# Designing an antibody Fv against a bacterial polyketide cyclase / dehydrase and lipid transport protein

Target sequence: MRVDVSTKLECTAAKAWNEVQKSSLLLRVIWPLAKIVPVDGAGFPERWREGLTVQCKCFVFGFIPIGIRAIHFERIDQQDYEINTREHDPLVRRWDHQVSVRPLGESRSIYRDTIDIDAKSLTLLVWAWANWFYRHRQRRWRTLAKTL

Starting Fv, numbered sequentially along each chain: VH: DVQLQESGPSLVKPSQTLSLTCSVTGDSISIYRWSWIRKFPGNRLEYMGFVRDSEYIYYNPSLKSRISITRDTSKNQYYLDLNSVTTEDTATYYCANYRLEYWGQGTLVTVSA VL: DIVLTQSPATLSVTPGNSVSLSCRASQSLEVELHWYQQKSHESPRLLIKYIDMRESGIPSRFSGSGSGTDFTLSINSVETEDFGMYFCQQDYNKPFTFGGGTKLEIK

A model of the two together, with the target as the first chain:
Amino acid sequence: MRVDVSTKLECTAAKAWNEVQKSSLLLRVIWPLAKIVPVDGAGFPERWREGLTVQCKCFVFGFIPIGIRAIHFERIDQQDYEINTREHDPLVRRWDHQVSVRPLGESRSIYRDTIDIDAKSLTLLVWAWANWFYRHRQRRWRTLAKTL
Amino acid sequence: DVQLQESGPSLVKPSQTLSLTCSVTGDSISIYRWSWIRKFPGNRLEYMGFVRDSEYIYYNPSLKSRISITRDTSKNQYYLDLNSVTTEDTATYYCANYRLEYWGQGTLVTVSA
Amino acid sequence: DIVLTQSPATLSVTPGNSVSLSCRASQSLEVELHWYQQKSHESPRLLIKYIDMRESGIPSRFSGSGSGTDFTLSINSVETEDFGMYFCQQDYNKPFTFGGGTKLEIK
Repeated sequence: MRVDVSTKLECTAAKAWNEVQKSSLLLRVIWPLAKIVPVDGAGFPERWREGLTVQCKCFVFGFIPIGIRAIHFERIDQQDYEINTREHDPLVRRWDHQVSVRPLGESRSIYRDTIDIDAKSLTLLVWAWANWFYRHRQRRWRTLAKTL
Repeated sequence: DVQLQESGPSLVKPSQTLSLTCSVTGDSISIYRWSWIRKFPGNRLEYMGFVRDSEYIYYNPSLKSRISITRDTSKNQYYLDLNSVTTEDTATYYCANYRLEYWGQGTLVTVSA
Repeated sequence: DIVLTQSPATLSVTPGNSVSLSCRASQSLEVELHWYQQKSHESPRLLIKYIDMRESGIPSRFSGSGSGTDFTLSINSVETEDFGMYFCQQDYNKPFTFGGGTKLEIK
């Protein structure tokens, strides 16, 4: 099943693209509905890199553990402003996520999340939660974008 | 600036493989996505697919059993192979970047017995 | 696949007059609708990207507008070099698709 949600950001596409590549942005926009902690003590890199796989402990609402999530950064396209990840955890077999950023005139941008989800018998439930979760992330992102 | 040039045969027989080369100058092909597009008689345009590298390729589902797009970064070229052609594959073939901002001149390929 | 329907198929105009070309999408494209010009024996030329952003070197008489599923290319005071084919194109979802084109010709 697929989630496909977009939002307008009150910053240029270039600024949005610079920020979405930072691990700190991810941590800020998922809070408080989710929290991720790196499995090893080295921490997350400051910026995501193509080919990188990270493993993290994932917590719903900041305290409910749902296991170890693997996030593989399959593609980070600097020319076309796209990030593709392949993710999985014990609950979700396949979570393929694309982020894209496109200009909206000269001063704003369109940020789009698309996610393909397979959680076997739980796919519909996970899909419904993901729809809500990504709208939350985009609301947080809109607020942060105004400060850029 | 980036320039693209198609090359290859202008006549191909049915059931054979249509093979084209796109030569790119002005930038390296190694980190970008590069496209093939064709225009049929009657002005219908069809996006065929793109390549970045052997692990990042897209083919239009209408062609996926017949199409192969590859590259050679040492020559700064990428290639189109279209297998088992019919007269319906007669078209002008263009190479372009992923966002279709820069186009080659186009090459007419006729599929005829 | 996303279908782009262009109308009219042919548009006859006297140089100096203004025209509008329509492109309708089978689903919302947000901002990912682009316009191309193609003259006889030439490659397509990008005119307008992201609905209304004119490409460098394109005359100011060309402008784009629209949102969602309905898009318009406007040419104010058509010049003789403007005659040819015009295509809309979407890159919102793969496969990328083109409209059927509008032929702009002298009246």

All structures and binding outcomes here are computed predictions, not assay measurements.

## The light and heavy CDR loops

Light Tyr92 rests against target Arg112 and hydrogen-bonds to it through its backbone. What happens to binding in the light Y92R mutant?

Prediction: It goes up sharply. Arg92 keeps both contacts and adds a salt bridge to target Asp4 and a hydrogen bond to Ser6. These probably outweigh having a like charge beside Arg112. This mutant becomes the current lead.

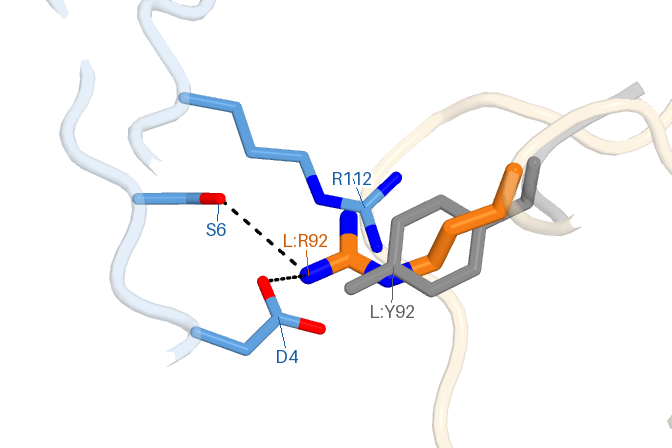
Light Y92R near target Asp4, Ser6 and Arg112, with the old side chain gray, the new one orange and the target blue. Dashes in these pictures mark polar contacts in a single prediction; the text follows the consensus of the predictions, so the two can differ.

Heavy Ile31 has no steady contact, while heavy Arg99 pairs with target Asp80 and Glu82 but sits near Arg102. Light Val31 touches Arg102, Leu104 and Ile110, and light Met53 touches Pro103. Could heavy I31L + R99D with light V31L + M53Y cost the binder some grip?

Prediction: No, the grip tightens greatly, and the pose shifts. On the heavy chain, Asp99 forms a salt bridge with target Arg102, plausibly turning repulsion into attraction, and Leu31 grazes Gln79. Light Leu31 lies against Ser6, Thr7, Lys8 and Ile110, and light Tyr53 against Leu104, Gly105 and Arg108. No swap can be credited alone, and all four join Y92R in the current lead.

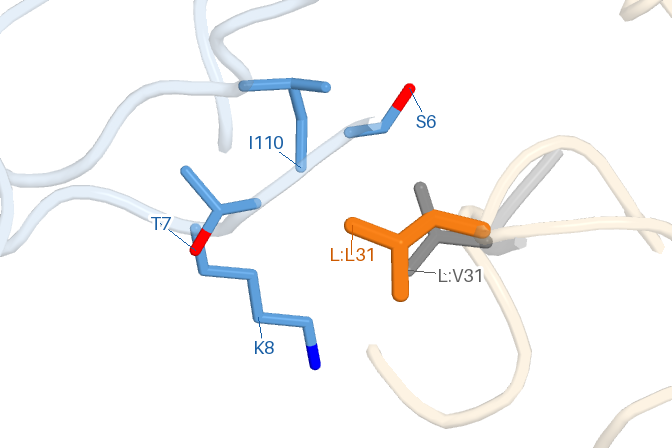
Light V31L near target Ser6, Thr7, Lys8 and Ile110, with the old binder laid onto the new pose.

Heavy Arg33, Arg52 and Tyr56 together engage target Asp77, Asp80 and Glu82, while light Leu31 covers Ser6 to Lys8 and Ile110. Relative to the current lead, is heavy R33Y + R52A + Y56F with light L31G tighter or looser?

Prediction: Much looser, with no reliable pose. Removing two positive charges, a hydroxyl and a packing side chain probably weakens both chains' hold.

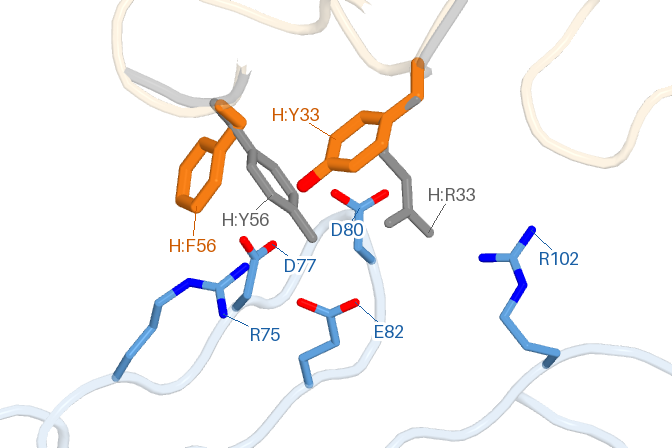
Heavy R33Y + Y56F on the earlier pose, near target Asp77, Asp80 and Glu82.

Heavy Ser30 bonds to target Gln79 through its backbone. Light Lys49 and Tyr53 touch Leu104, and light Asp52 pairs with Lys8. Does heavy S30F with light K49N + D52R + Y53F leave binding intact?

Prediction: No, it impairs binding severely, and the modelled pose is uncertain. An arginine facing target Lys8 could repel it, though this swap is not isolated.

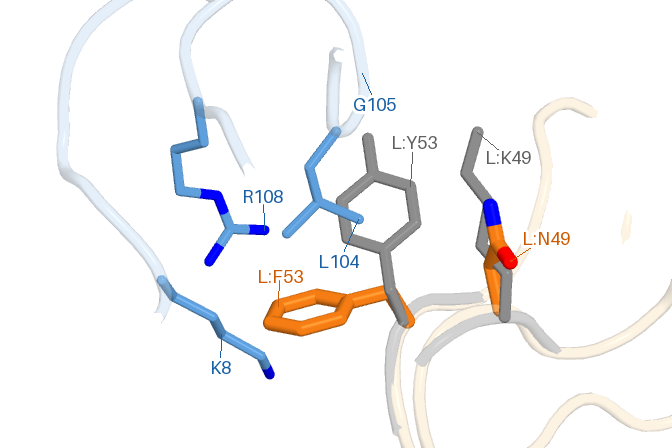
Light Y53F + K49N on the earlier pose, near target Lys8, Leu104, Gly105 and Arg108.

## Around target Asp80 and Leu104

Heavy Arg33 forms salt bridges with target Asp80 and Glu82, close to Arg102. Is it correct to say that heavy R33K outperforms the current lead?

Prediction: Incorrect; performance is on par. Lysine keeps both bridges, suggesting that the charge matters more than its exact shape. The lead keeps arginine.

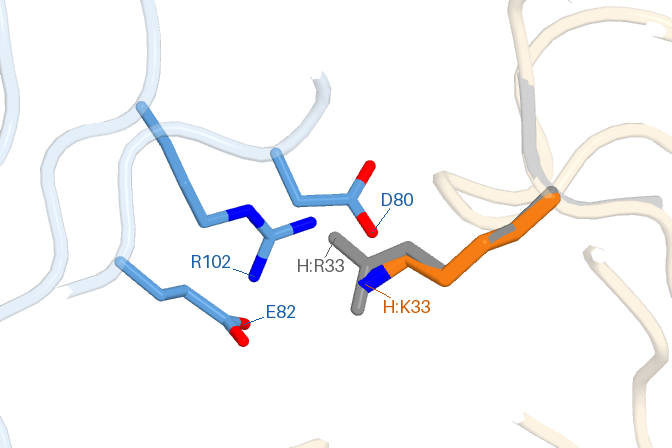
Heavy R33K near target Asp80, Glu82 and Arg102.

Light Lys49, a framework residue, leans on target Leu104. What happens to binding with light K49N alone?

Prediction: It likely stays put. The shorter asparagine only brushes Leu104, so this contact seems to contribute little. The swap is not kept.

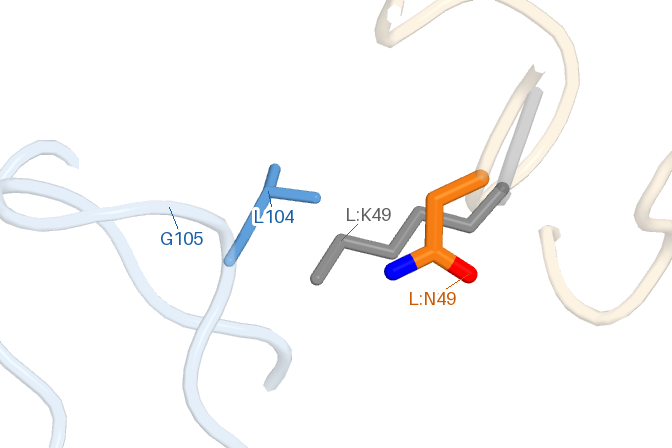
Light K49N near target Leu104 and Gly105.

## The target's first strand and the Gln79 loop

Light Glu30 bonds to the backbone of target Ser6 and pairs with Arg135. Light Tyr53 covers Leu104, Arg92 pairs with Asp4, and Asn93 grazes Asp4 and Arg112. Could light E30V + Y53W + R92Y + N93S cost the binder some grip?

Prediction: Yes, the grip loosens greatly, leaving no dependable pose. Two salt-bridging side chains disappear, a likely cause given the earlier gain from Y92R.

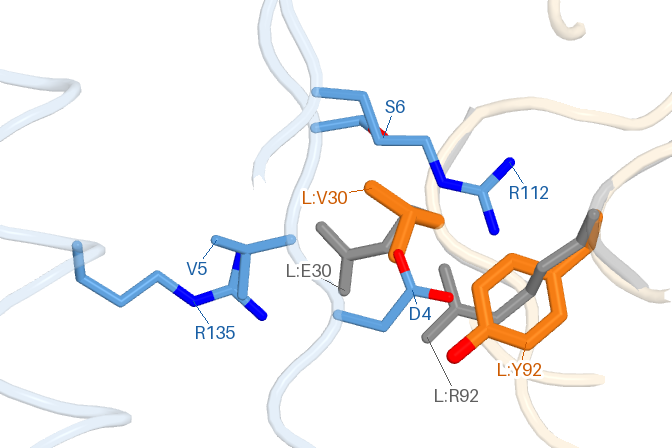
Light E30V + R92Y on the earlier pose, near target Asp4, Ser6, Arg112 and Arg135.

Heavy Tyr32 has no lasting target contact in the current lead. Is heavy Y32H a tighter or a looser binder?

Prediction: Neither; affinity is about the same. Histidine just reaches target Gln79, apparently too lightly to matter, and tyrosine stays.

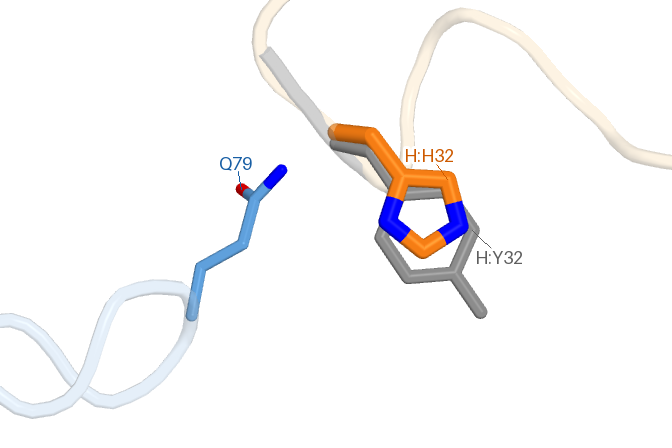
Heavy Y32H near target Gln79.

Heavy Arg52 pairs with target Asp77 and Asp80. Light Glu30 and Arg92 pair with Arg135 and Asp4, and light Tyr53 covers Leu104. Does heavy R52W with light E30T + Y53D + R92L leave binding intact?

Prediction: No, binding suffers badly, and no placement is trustworthy. Three charged partners become neutral and an aromatic ring becomes a small acid, any of which could contribute.

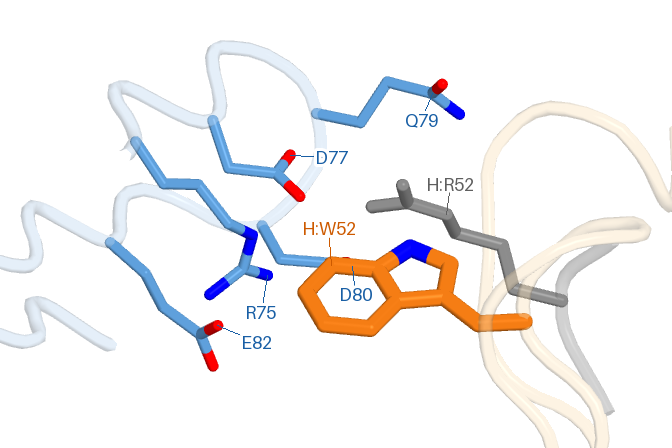
Heavy R52W on the earlier pose, near target Asp77, Gln79 and Asp80.

Light Leu31 nestles against target Ser6, Thr7, Lys8 and Ile110. Is it correct to say that light L31S outperforms the current lead?

Prediction: Incorrect; it underperforms by a wide margin. Serine only skims Ser6 and Ile110. Light Glu30 loses its bond to Ser6 and light Glu32 its bridge to Arg112, although light Tyr50 gains a backbone bond to Lys8. Leucine's nonpolar bulk probably fills this spot and steadies its neighbors.

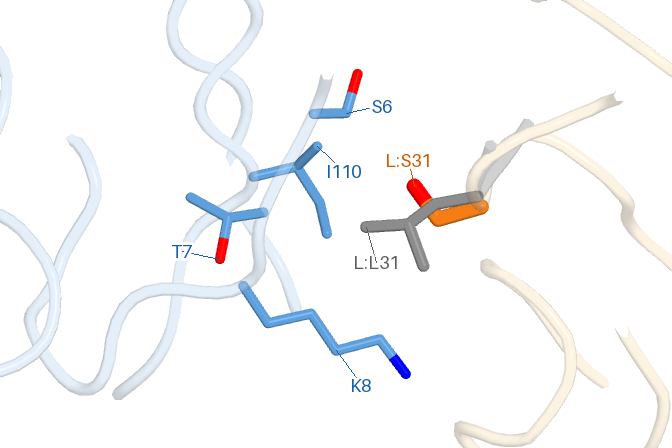
Light L31S near target Ser6, Thr7, Lys8 and Ile110.

Heavy Ser30 makes a backbone hydrogen bond to target Gln79. What happens to binding in the heavy S30A mutant?

Prediction: It likely holds steady. Alanine makes the same backbone bond, so the hydroxyl appears dispensable. The current lead is unchanged.

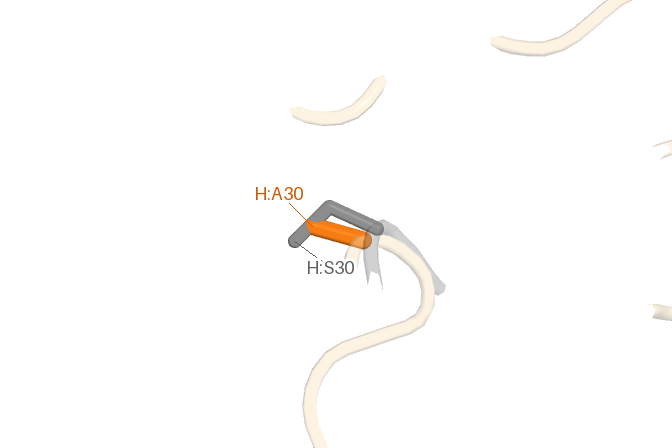
Heavy S30A, with no target residue close enough to draw.

## CDR-H2 and the light-chain contacts

Heavy Tyr56 hydrogen-bonds to target Glu82. Could heavy Y56F cost the binder some grip?

Prediction: Yes, the grip loosens. Phenylalanine makes only glancing contact with Arg75 and Asp80. The missing hydroxyl bond is the likely reason, and new packing of heavy Tyr98 on target Arg102 does not compensate.

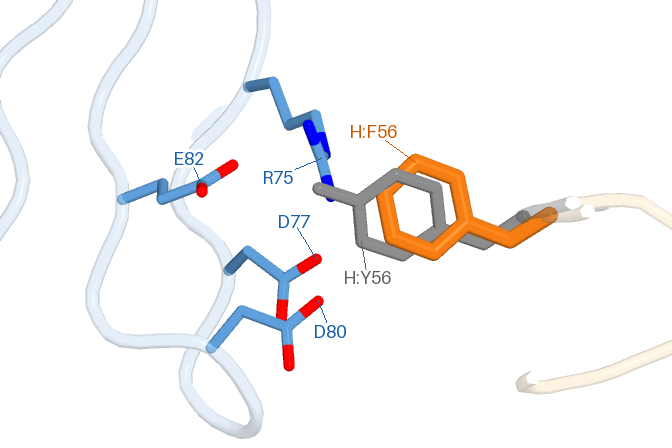
Heavy Y56F near target Arg75, Asp77, Asp80 and Glu82.

Light Glu30 and Asp52 pair with target Arg135 and Lys8. Light Tyr53 lies against Leu104 and Arg108, and Asn93 grazes Asp4 and Arg112. Is light E30D + D52Y + Y53K + N93S tighter or looser than the current lead?

Prediction: Far looser, without a credible pose. Possible causes include a shorter acid at 30, no partner for Lys8, and a positive charge near Arg108.

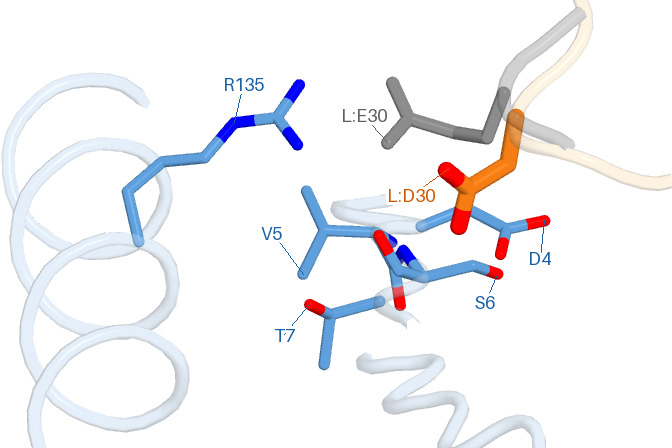
Light E30D on the earlier pose, near target Val5, Ser6 and Arg135.

Heavy Arg33 pairs with target Asp80 and Glu82, light Leu31 meets the first strand and Ile110, and light Lys49 and Tyr53 touch Leu104. Does heavy R33Y with light L31Y + K49L + Y53S leave binding intact?

Prediction: No, it greatly impairs binding, and the pose is unresolved. Lost charge at heavy 33, crowding at light 31 or reduced packing at light 53 might each play a part.

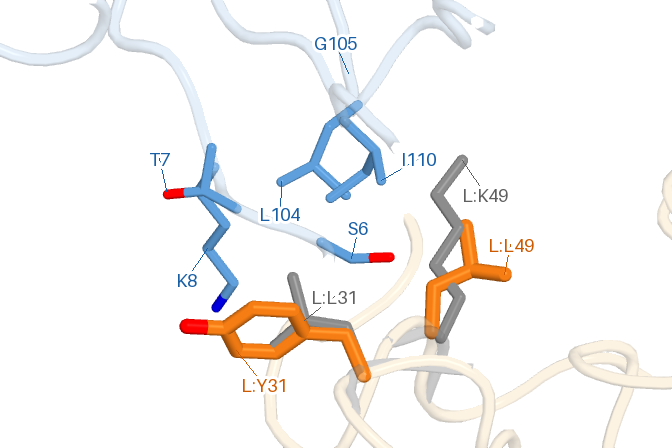
Light L31Y + K49L on the earlier pose, near target Ser6, Lys8, Leu104 and Ile110.

Heavy Ser30 bonds to target Gln79, and heavy Arg52 pairs with Asp77 and Asp80. Light Leu31 and Tyr50 both touch Ile110, with Tyr50 also meeting Leu104. Is it correct to say that heavy S30E + R52Y with light L31F + Y50M outperforms the current lead?

Prediction: Incorrect; it falls far short, with no convincing pose. The swaps make the heavy chain more negative toward an acidic patch and reshape the packing around Ile110, and either could hurt.

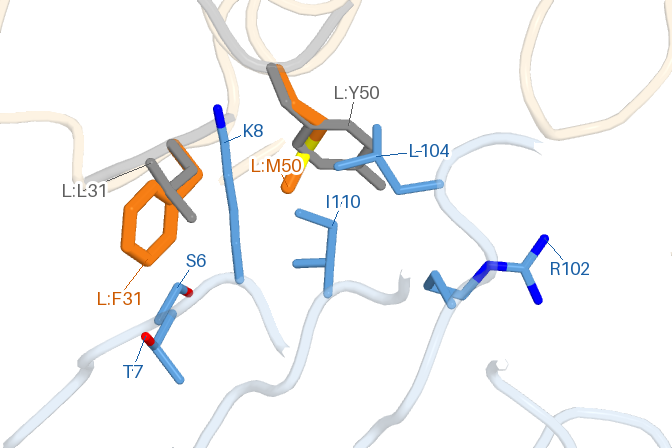
Light L31F + Y50M on the earlier pose, near target Ser6, Lys8, Leu104 and Ile110.

## What the target wants

The best design carries heavy I31L + R99D and light V31L + M53Y + Y92R. It has a confidently modelled interface and is predicted to bind far better than the start.

Final sequence: VH: DVQLQESGPSLVKPSQTLSLTCSVTGDSISLYRWSWIRKFPGNRLEYMGFVRDSEYIYYNPSLKSRISITRDTSKNQYYLDLNSVTTEDTATYYCANYDLEYWGQGTLVTVSA VL: DIVLTQSPATLSVTPGNSVSLSCRASQSLELELHWYQQKSHESPRLLIKYIDYRESGIPSRFSGSGSGTDFTLSINSVETEDFGMYFCQQDRNKPFTFGGGTKLEIK

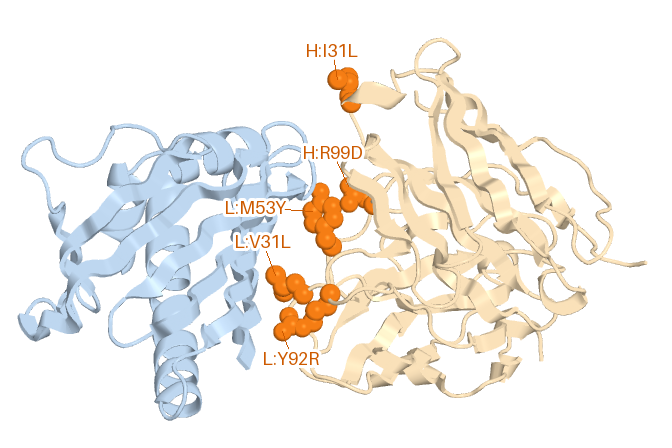
The final complex, with the target pale blue, the binder pale orange and side chains that differ from the start as orange spheres.

The predictions favor matched charges around a nonpolar center. Single swaps best support arginine at light 92 for target Asp4, leucine at light 31 against the first strand and Ile110, and tyrosine's hydroxyl at heavy 56 for Glu82. At heavy 33, either arginine or lysine serves Asp80 and Glu82.

Modelled contacts and combined swaps also favor arginine at heavy 52 for Asp77 and Asp80, and acids at heavy 99, light 30 and light 52 for Arg102, Arg135 and Lys8. Tyrosines at light 50 and 53 cover Leu104.

Heavy 30, heavy 32 and light 49 tolerate the modest swaps tried singly. The predictions argue against making light 31 small and polar, removing the heavy 56 hydroxyl, or stripping several charge pairs at once.